Biochemist: A tyrosine sits on a helix of our target, the Streptomyces DUF5133 domain-containing protein, about a turn from a pair of acidic residues. The target sequence is: MLMAHPAVLAHLVEEYEMVAQAHAADPARREPARQRMEDLVYTLCVSTGTRDIESALTAARERLRTAWLGEGEAAARDHQVLSGASK

The starting minibinder, 80 residues long, is: SLKRRYILLIYAKDKNGNYLPAYYLARMEAKSEDSPEFKKELEEEIKEGMEELRKEYGKDLRFEAYILSKEGVKPVEFPQ

Here is the predicted structure of the unmutated complex.
């Protein structure tokens, strides 16, 4: 499976983690976070060629680790300014 | 149901070719990605995603779009 550029992959992982935390923190308001979380899981799984979110995160983080070793700390600094546009 | 899930994912790059820390992600559902109705909706959603990213990051951007499905990742050609 081809994967998006590491910068986008990092943003997808970060948004997933934020949405999953919000979903877990407030079950009474779960529906919007649940839908977004499911879409992010699907996106990460397809992008990494995996069948579940745990495997998808493992694969994504390994690709990011490899990309950072090859590109150095300058690319890592750019990853700290993260935001996702939503529909 | 006969509908399939697709994810539209749009990335933006600045004038130097650097990817911005942003994307547009939208769920789409259709019986087939080949249907005229889906293609029309896809074009409209891509325009919406480009507009939203331009509002946040400026107008001098280049975009890449992909459709994700159970079959994998497929690039989308579109006018910018």
């Amino acid at each position: 499976m081809l994967m998006a550029h590491p910068a986008v992959l990092a943003h997808l992982v970060e948004e997933y983690e934020m949405v999953a935390q919000a979903h877990a923190a407030d079950p009474a308001r779960r529906e919007p976070a649940r839908q977004r979380m499911e879409d992010l899981v699907y996106t990460l799984c397809v992008s990494t060629g995996t069948r579940d979110i745990e495997s998808a995160l493992t694969a994504a983080r390994e690709r990011l680790r490899t990309a950072w070793l090859g590109e150095g700390e300058a690319a890592a600094r750019d990853h700290q300014v993260l935001s996702g546009a939503s529909k | 149901s006969l509908k399939r899930r697709y994810i539209l994912l749009i990335y933006a790059k600045d004038k130097n070719g650097n990817y911005l820390p942003a994307y547009y992600l939208a769920r789409m559902e259709a019986k087939s990605e080949d249907s005229p109705e889906f293609k029309k909706e896809l074009e409209e959603e891509i325009k919406e995603g480009m507009e939203e990213l331009r509002k946040e990051y400026g107008k001098d951007l280049r975009f890449e779009a992909y459709i994700l499905s159970k079959e994998g990742v497929k690039p989308v050609e579109f006018p910018q």

Structural biologist: That is target Tyr42, near Glu38 and Asp39. Every structure and binding outcome here is a prediction, with no measurement behind it.

Biochemist: Is a binder with Arg5Asp and Ala22Tyr something I'd regret ordering?

Structural biologist: Probably; predicted binding gets much worse. Binder Arg5, on the first strand, lies against target Tyr42 and hydrogen-bonds to it through the backbone, while loop residue Ala22 grazes target His11. The candidate has no reliable placement. Aspartate near the acidic pair may be repelled, or the tyrosine may be too bulky.

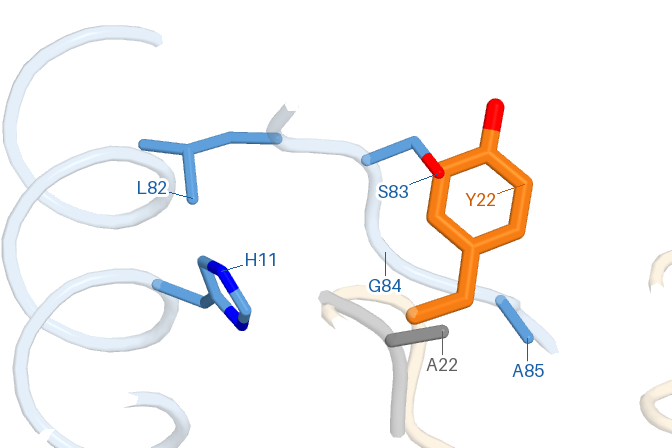
Ala22Tyr overlaid on the earlier pose near target His11 and Ser83, with the old side chain gray, the new one orange and target residues blue. Each close-up shows one of several predicted models, with close polar atoms joined by dashes; only those that persist from model to model count as bonds in the text.

Biochemist: What's the binding outcome of Ile7His with Leu68Thr?

Structural biologist: A predicted reduction. Both are binder strand positions: Ile7 covers target Asp39 and Tyr42, and Leu68 covers target Thr43 and Val46. The new arrangement is uncertain, but losing some of that packing could explain it.

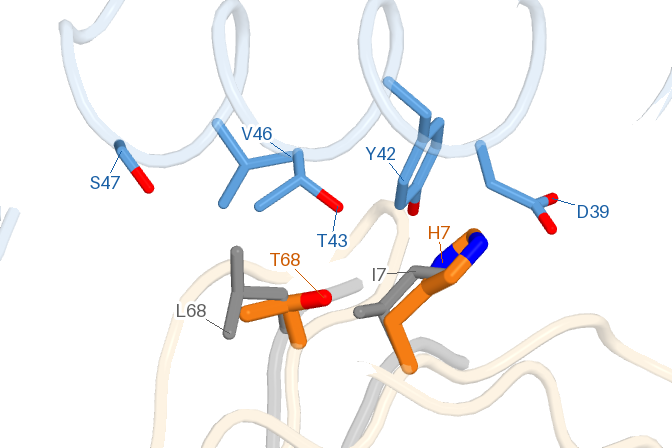
Ile7His and Leu68Thr beside target Asp39, Tyr42, Thr43 and Val46.

Biochemist: What happens if we go with Leu9Gln and Tyr11Phe?

Structural biologist: Modelled binding gets far weaker. On the binder's first strand, Leu9 brushes target Thr43 and Tyr11 rests on target Val8. With no dependable pose, I can't separate the added amide from the lost hydroxyl.

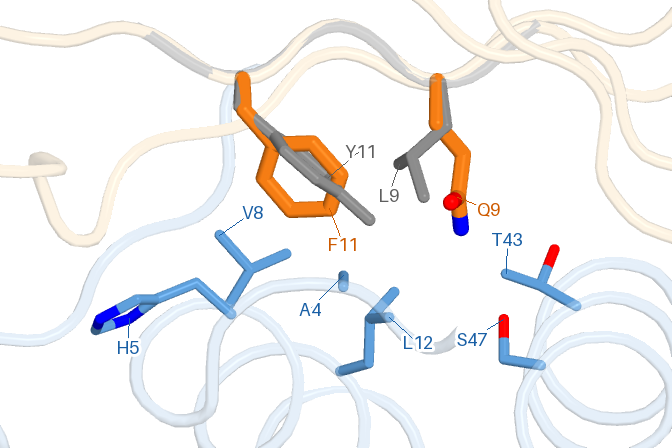
Leu9Gln and Tyr11Phe overlaid on the earlier pose near target Val8, Leu12 and Thr43.

Biochemist: Do Tyr11Gly and Arg27Glu make the binder stickier?

Structural biologist: No, much less sticky in the prediction, with no settled pose. Binder Arg27, on the second strand, forms a salt bridge with target Asp39, which glutamate would probably repel. Glycine also removes the ring that meets target Val8.

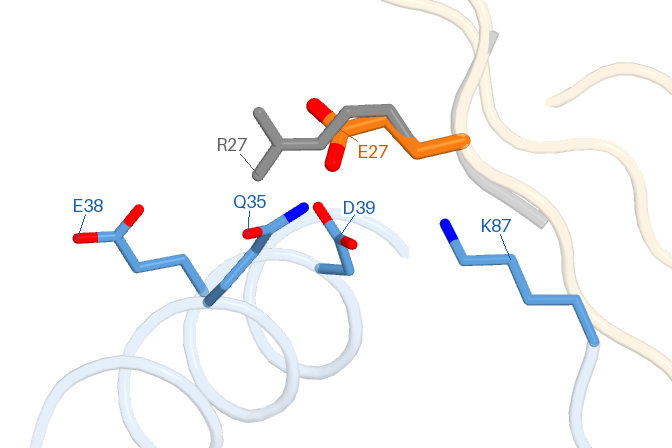
Arg27Glu overlaid on the earlier pose near target Gln35, Glu38 and Asp39.

Biochemist: How do Leu20Ile and Leu68His affect the thermodynamic favourability of binding?

Structural biologist: It is predicted to go up, making this the current lead. Binder His68 keeps leucine's contacts with target Thr43 and Val46 and adds a hydrogen bond to target Ser47. That may contribute, though Ile20, in a binder loop with no steady contact before or after, could help indirectly. Elsewhere, binder Tyr66 and Pro75 reach target Leu2, and binder Val73 meets target Val46, while binder Pro21 and Leu25 loosen from target His11 and Arg36, respectively.

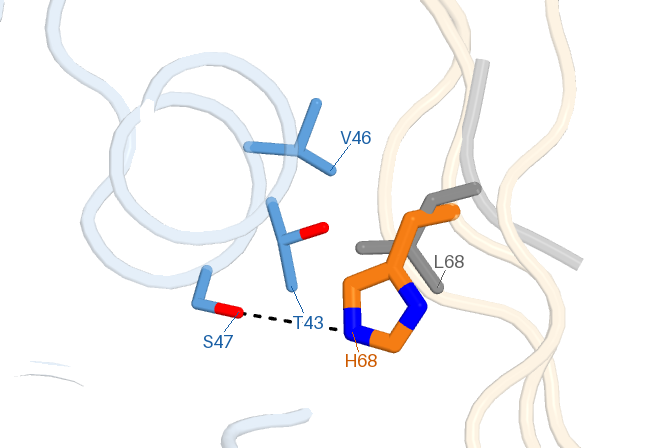
Leu68His beside target Thr43, Val46 and Ser47.

Biochemist: Does the Arg5Phe, Glu45Ile candidate bind more tightly than the current lead?

Structural biologist: No; computed binding is weaker. Binder Phe5 still meets target Tyr42, but the backbone hydrogen bond goes. On the binder's helix, Ile45 gives up glutamate's salt bridge to target Lys87. The two changes' effects can't be separated.

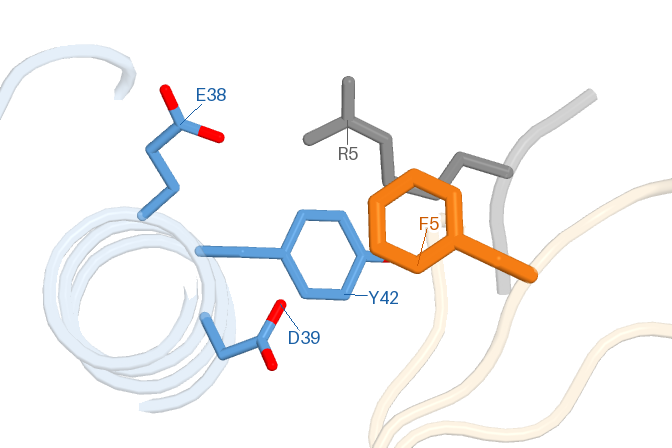
Arg5Phe beside target Glu38, Asp39 and Tyr42.

Biochemist: Would I regret ordering Arg27Glu, Glu52Asp and Val73Ala together?

Structural biologist: Probably; expected binding is far worse, and the pose is unreliable. Again an acid replaces the partner of target Asp39. Alanine also trims a fourth-strand side chain touching target Leu2 and Val46. Binder Glu52, on the helix, only skims target Ala85.

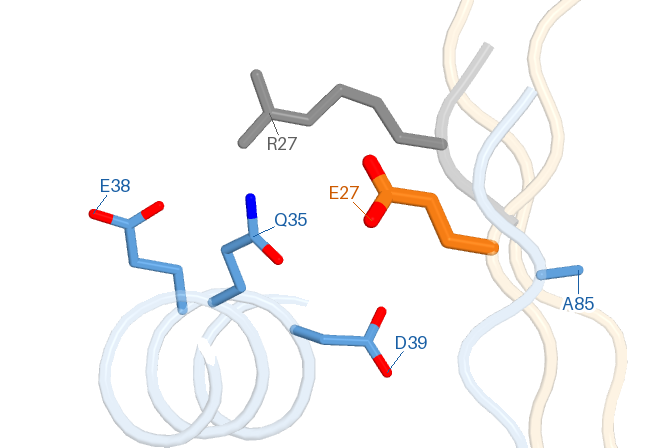
Arg27Glu beside target Gln35, Glu38 and Asp39.

Biochemist: What's the outcome of Leu25Tyr with Val73Ile?

Structural biologist: A large reduction in predicted binding. Binder Tyr25, on the second strand, turns light contacts into firmer ones with target Arg36 and Asp39, hydrogen-bonding to the latter. But binder Ile73 shifts from target Val46 to Ser47, binder His68 loses its bond to that serine, and binder Pro75 leaves target Leu2. The larger side chains may unsettle the fit.

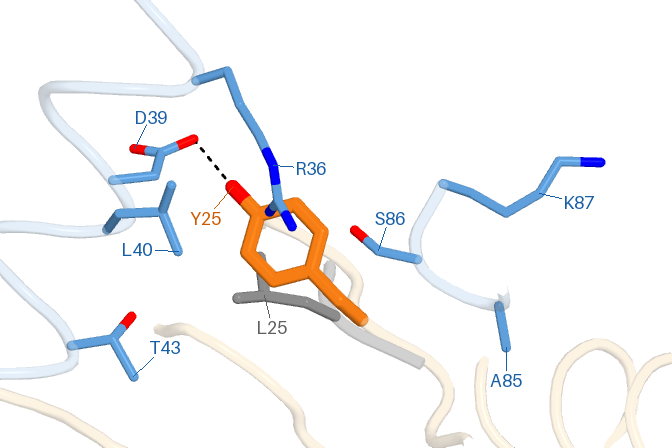
Leu25Tyr beside target Arg36, Asp39, Leu40 and Thr43.

Biochemist: What happens with Ile7Asn, Ala22Ser and Tyr23Phe?

Structural biologist: Predicted binding improves, and this becomes the current lead. In the binder's loop, Phe23 loses tyrosine's hydrogen bond to target Glu15 but nestles among target His11, Leu12, Glu15 and Leu40, where the leucines may suit a nonpolar ring. Binder Asn7 stays against target Tyr42 and hydrogen-bonds to target Thr43 and the Asp39 backbone. Binder Ser22 just brushes target His11. No change can take sole credit.

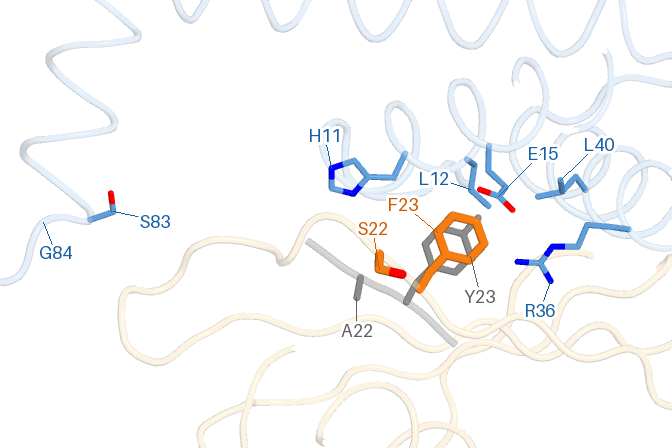
Tyr23Phe and Ala22Ser beside target His11, Leu12, Glu15 and Leu40.

Biochemist: Do Arg5Tyr, Tyr11Phe and Pro21Asp make it stickier?

Structural biologist: No, far less sticky as modelled. In the current lead, binder Arg5 holds target Tyr42 and now forms a salt bridge with target Asp39, which tyrosine cannot do. Binder Tyr11 rests on target Val8, and the loop's Pro21 grazes target His11. The candidate's placement is uncertain, so the lost charge, lost hydroxyl and a looser loop are all possible causes.

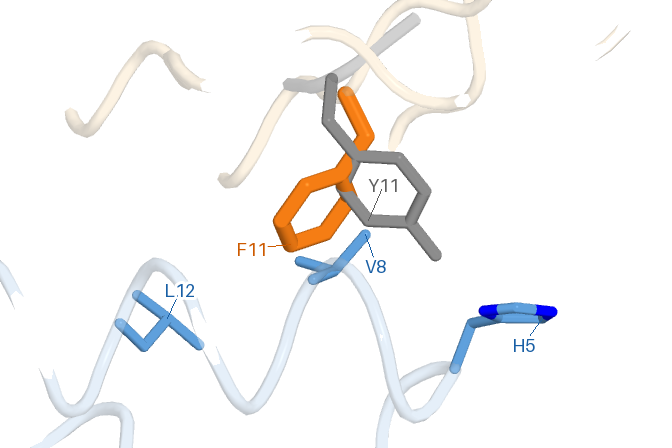
Tyr11Phe overlaid on the earlier pose near target His5, Val8 and Leu12.

Biochemist: How do Asn7Ile and Glu45Lys affect the favourability of binding?

Structural biologist: It goes up in the prediction, so both enter the current lead. Binder Ile7 trades asparagine's hydrogen bonds for packing against target Asp39, while staying on Tyr42. Binder position 45 has no steady contact either way, and binder Arg5 loses its salt bridge with target Asp39. The contacts don't readily explain the gain; perhaps asparagine's bonds scarcely repay the cost of shedding water.

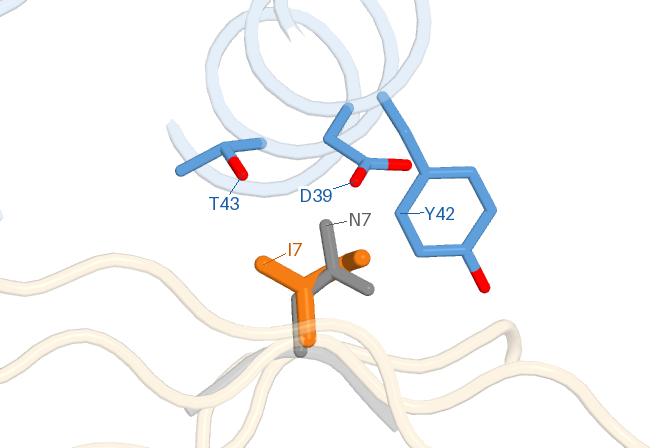
Asn7Ile beside target Asp39, Tyr42 and Thr43.

Biochemist: Does the Arg5Lys, Ile7Lys candidate bind more tightly than the current lead?

Structural biologist: No; predicted binding is much weaker, with no trustworthy pose. Both original side chains lean on target Tyr42. Lysine keeps the charge at position 5 but lacks arginine's flat end group, and at position 7 it may bury a charge where isoleucine fits snugly.

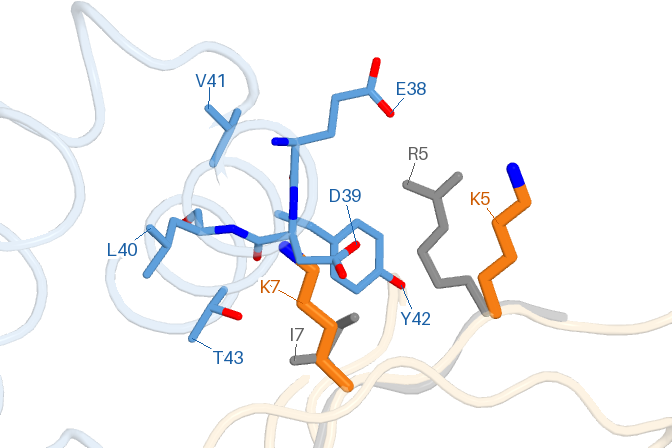
Arg5Lys and Ile7Lys overlaid on the earlier pose near target Glu38, Asp39 and Tyr42.

Biochemist: Would I regret ordering Pro21Leu, Arg27Asn and Gly72Phe?

Structural biologist: Probably; computed binding falls sharply. Binder Arg27 now forms salt bridges with both target Glu38 and Asp39, which neutral asparagine cannot replace. Binder loop residues Pro21 and Gly72 only skim target His11 and Val46, respectively, but may set their loops' shapes. No clear pose emerges to decide among these.

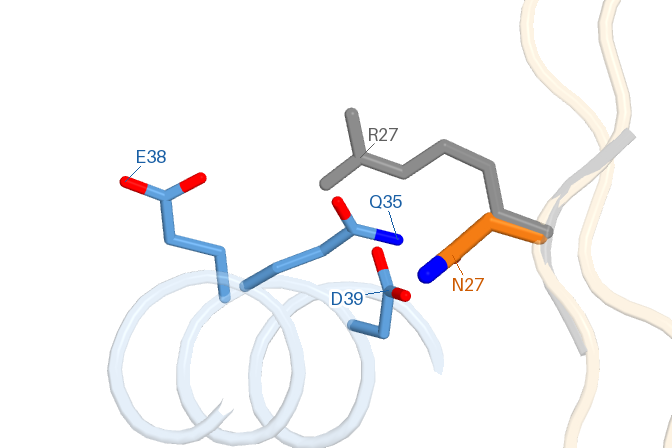
Arg27Asn overlaid on the earlier pose near target Gln35, Glu38 and Asp39.

Biochemist: What's the outcome of Leu9Phe, Phe23Ile and Lys70His?

Structural biologist: A large predicted reduction. Binder Leu9 and Phe23 both meet target Leu12, so enlarging one and shrinking the other may spoil their shared fit. Binder Lys70, in a loop, has a backbone hydrogen bond to target Tyr42. The new pose is too uncertain to say whether that survives.

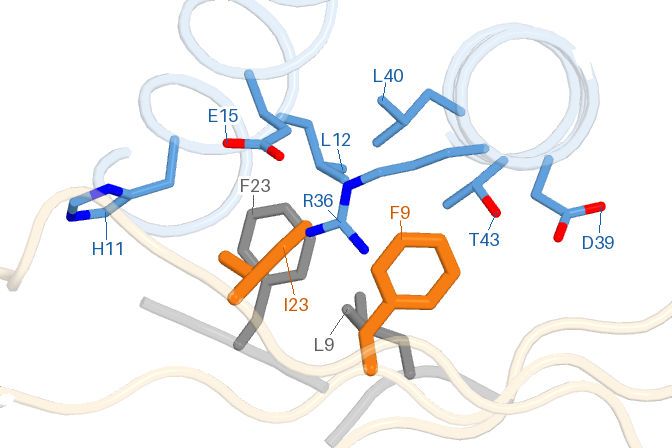
Phe23Ile and Leu9Phe beside target His11, Leu12, Leu40 and Thr43.

Biochemist: What happens if we go with Leu25Phe and Gly72Met?

Structural biologist: Modelled binding gets far weaker. Binder Leu25 now sits against target Asp39, Leu40 and Thr43, where a ring may be too large. Methionine could also crowd target Val46 or strain the binder's loop. Without a firm pose, both are guesses.

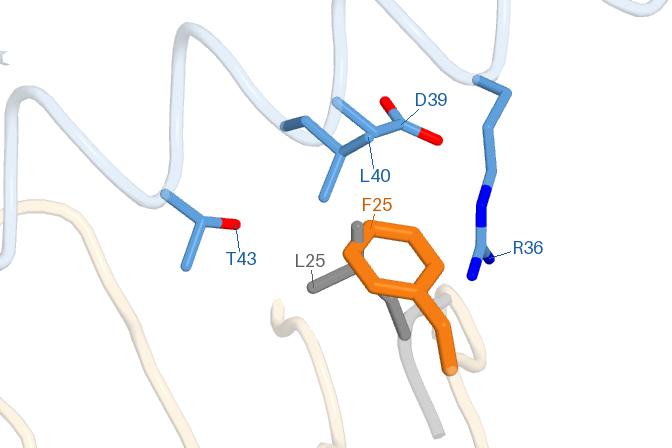
Leu25Phe beside target Arg36, Asp39, Leu40 and Thr43.

Biochemist: Do Tyr19Ser, His68Tyr and Gly72Tyr make the binder stickier?

Structural biologist: No, it is expected to be much less sticky, and its placement is unresolved. Serine removes a binder loop ring that covers target His5, Ala7 and Val8. The two tyrosines add bulk near target Val46 and may cost the hydrogen bond to target Ser47.

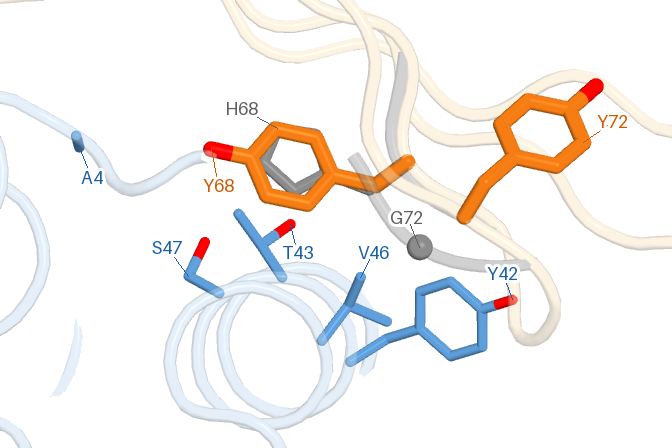
His68Tyr and Gly72Tyr overlaid on the earlier pose near target Thr43, Val46 and Ser47.

Biochemist: How is binding favourability affected by Ile7Thr, Tyr19Lys and His68Trp?

Structural biologist: It is predicted to go down steeply. Threonine offers target Tyr42 less surface, lysine removes the ring over target Val8, and tryptophan may not fit histidine's place by target Ser47. The candidate has no dependable pose to confirm any of this.

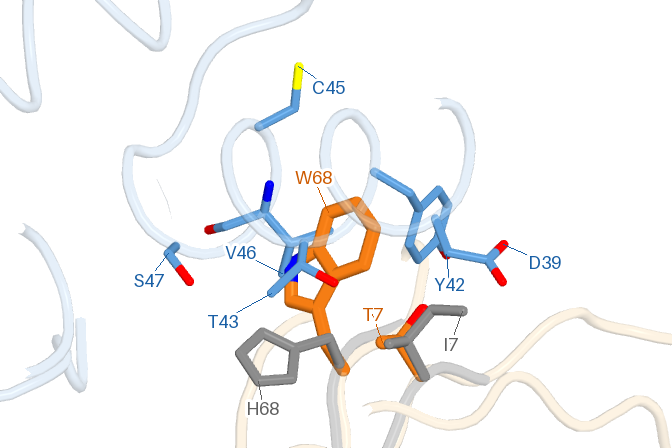
His68Trp and Ile7Thr overlaid on the earlier pose near target Tyr42, Thr43, Val46 and Ser47.

Biochemist: Does the Arg5Ile, Leu25Arg candidate bind more tightly than the current lead?

Structural biologist: No; computed binding is far weaker, and the arrangement is unclear. Isoleucine may not reproduce binder Arg5's hold on target Tyr42. Arginine at binder position 25 would be near target Asp39, but also near target Leu40 and Arg36, probably poor neighbours for a long, positive side chain.

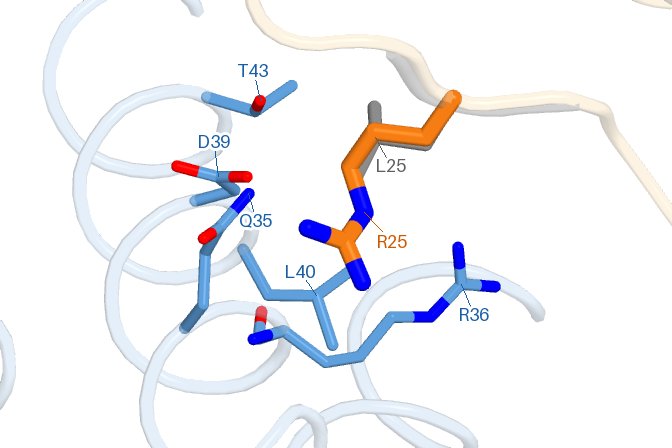
Leu25Arg overlaid on the earlier pose near target Arg36, Asp39 and Leu40.

Biochemist: Is Ser22Tyr with Arg27Asn something I'd regret ordering?

Structural biologist: Probably; predicted binding gets much worse. Binder Asn27 touches and hydrogen-bonds to target Asp39, but the salt bridges to the acidic pair and the contact with target Gln35 are gone. Binder Tyr22 only grazes target His11, as serine does, and binder Leu25 comes off target Thr43. The lost charge is a plausible cause, though the tyrosine can't be excluded.

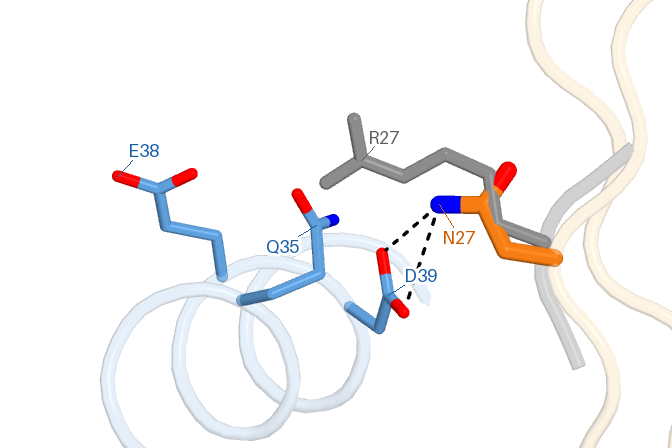
Arg27Asn beside target Gln35, Glu38 and Asp39.

Biochemist: Which design comes out best overall?

Structural biologist: The one carrying Leu20Ile, Ala22Ser, Tyr23Phe, Glu45Lys and Leu68His, with Ile7 restored. It is predicted to bind far better than the start, through a confidently modelled interface. Its sequence is: SLKRRYILLIYAKDKNGNYIPSFYLARMEAKSEDSPEFKKELEEKIKEGMEELRKEYGKDLRFEAYIHSKEGVKPVEFPQ

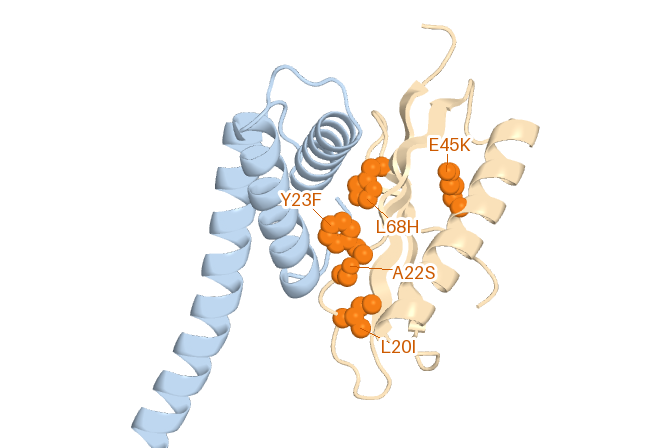
The whole final complex, with the target pale blue, the binder pale orange and the side chains that differ from the start as orange spheres.

Biochemist: So what does this target want from a binder?

Structural biologist: The predictions favor arginine at binder position 27, facing target Glu38 and Asp39, and binder Arg5 and Ile7 against target Tyr42, supported by a backbone hydrogen bond involving binder Lys70. They favor fitted nonpolar side chains over target Leu12 and Leu40, namely binder Leu9, Phe23 and Leu25. Binder Tyr11 and Tyr19 supply rings around target Val8. Binder His68 both covers target Thr43 and Val46 and hydrogen-bonds to Ser47, while binder Tyr66, Val73 and Pro75 gather around target Leu2.

Because the changes come in groups, the warnings are inferences. The predictions disfavor removing the positive charge at binder position 27, replacing Arg5, putting rings or arginine at 25, enlarging His68 or Gly72, and stripping the rings from 11, 19 or 23.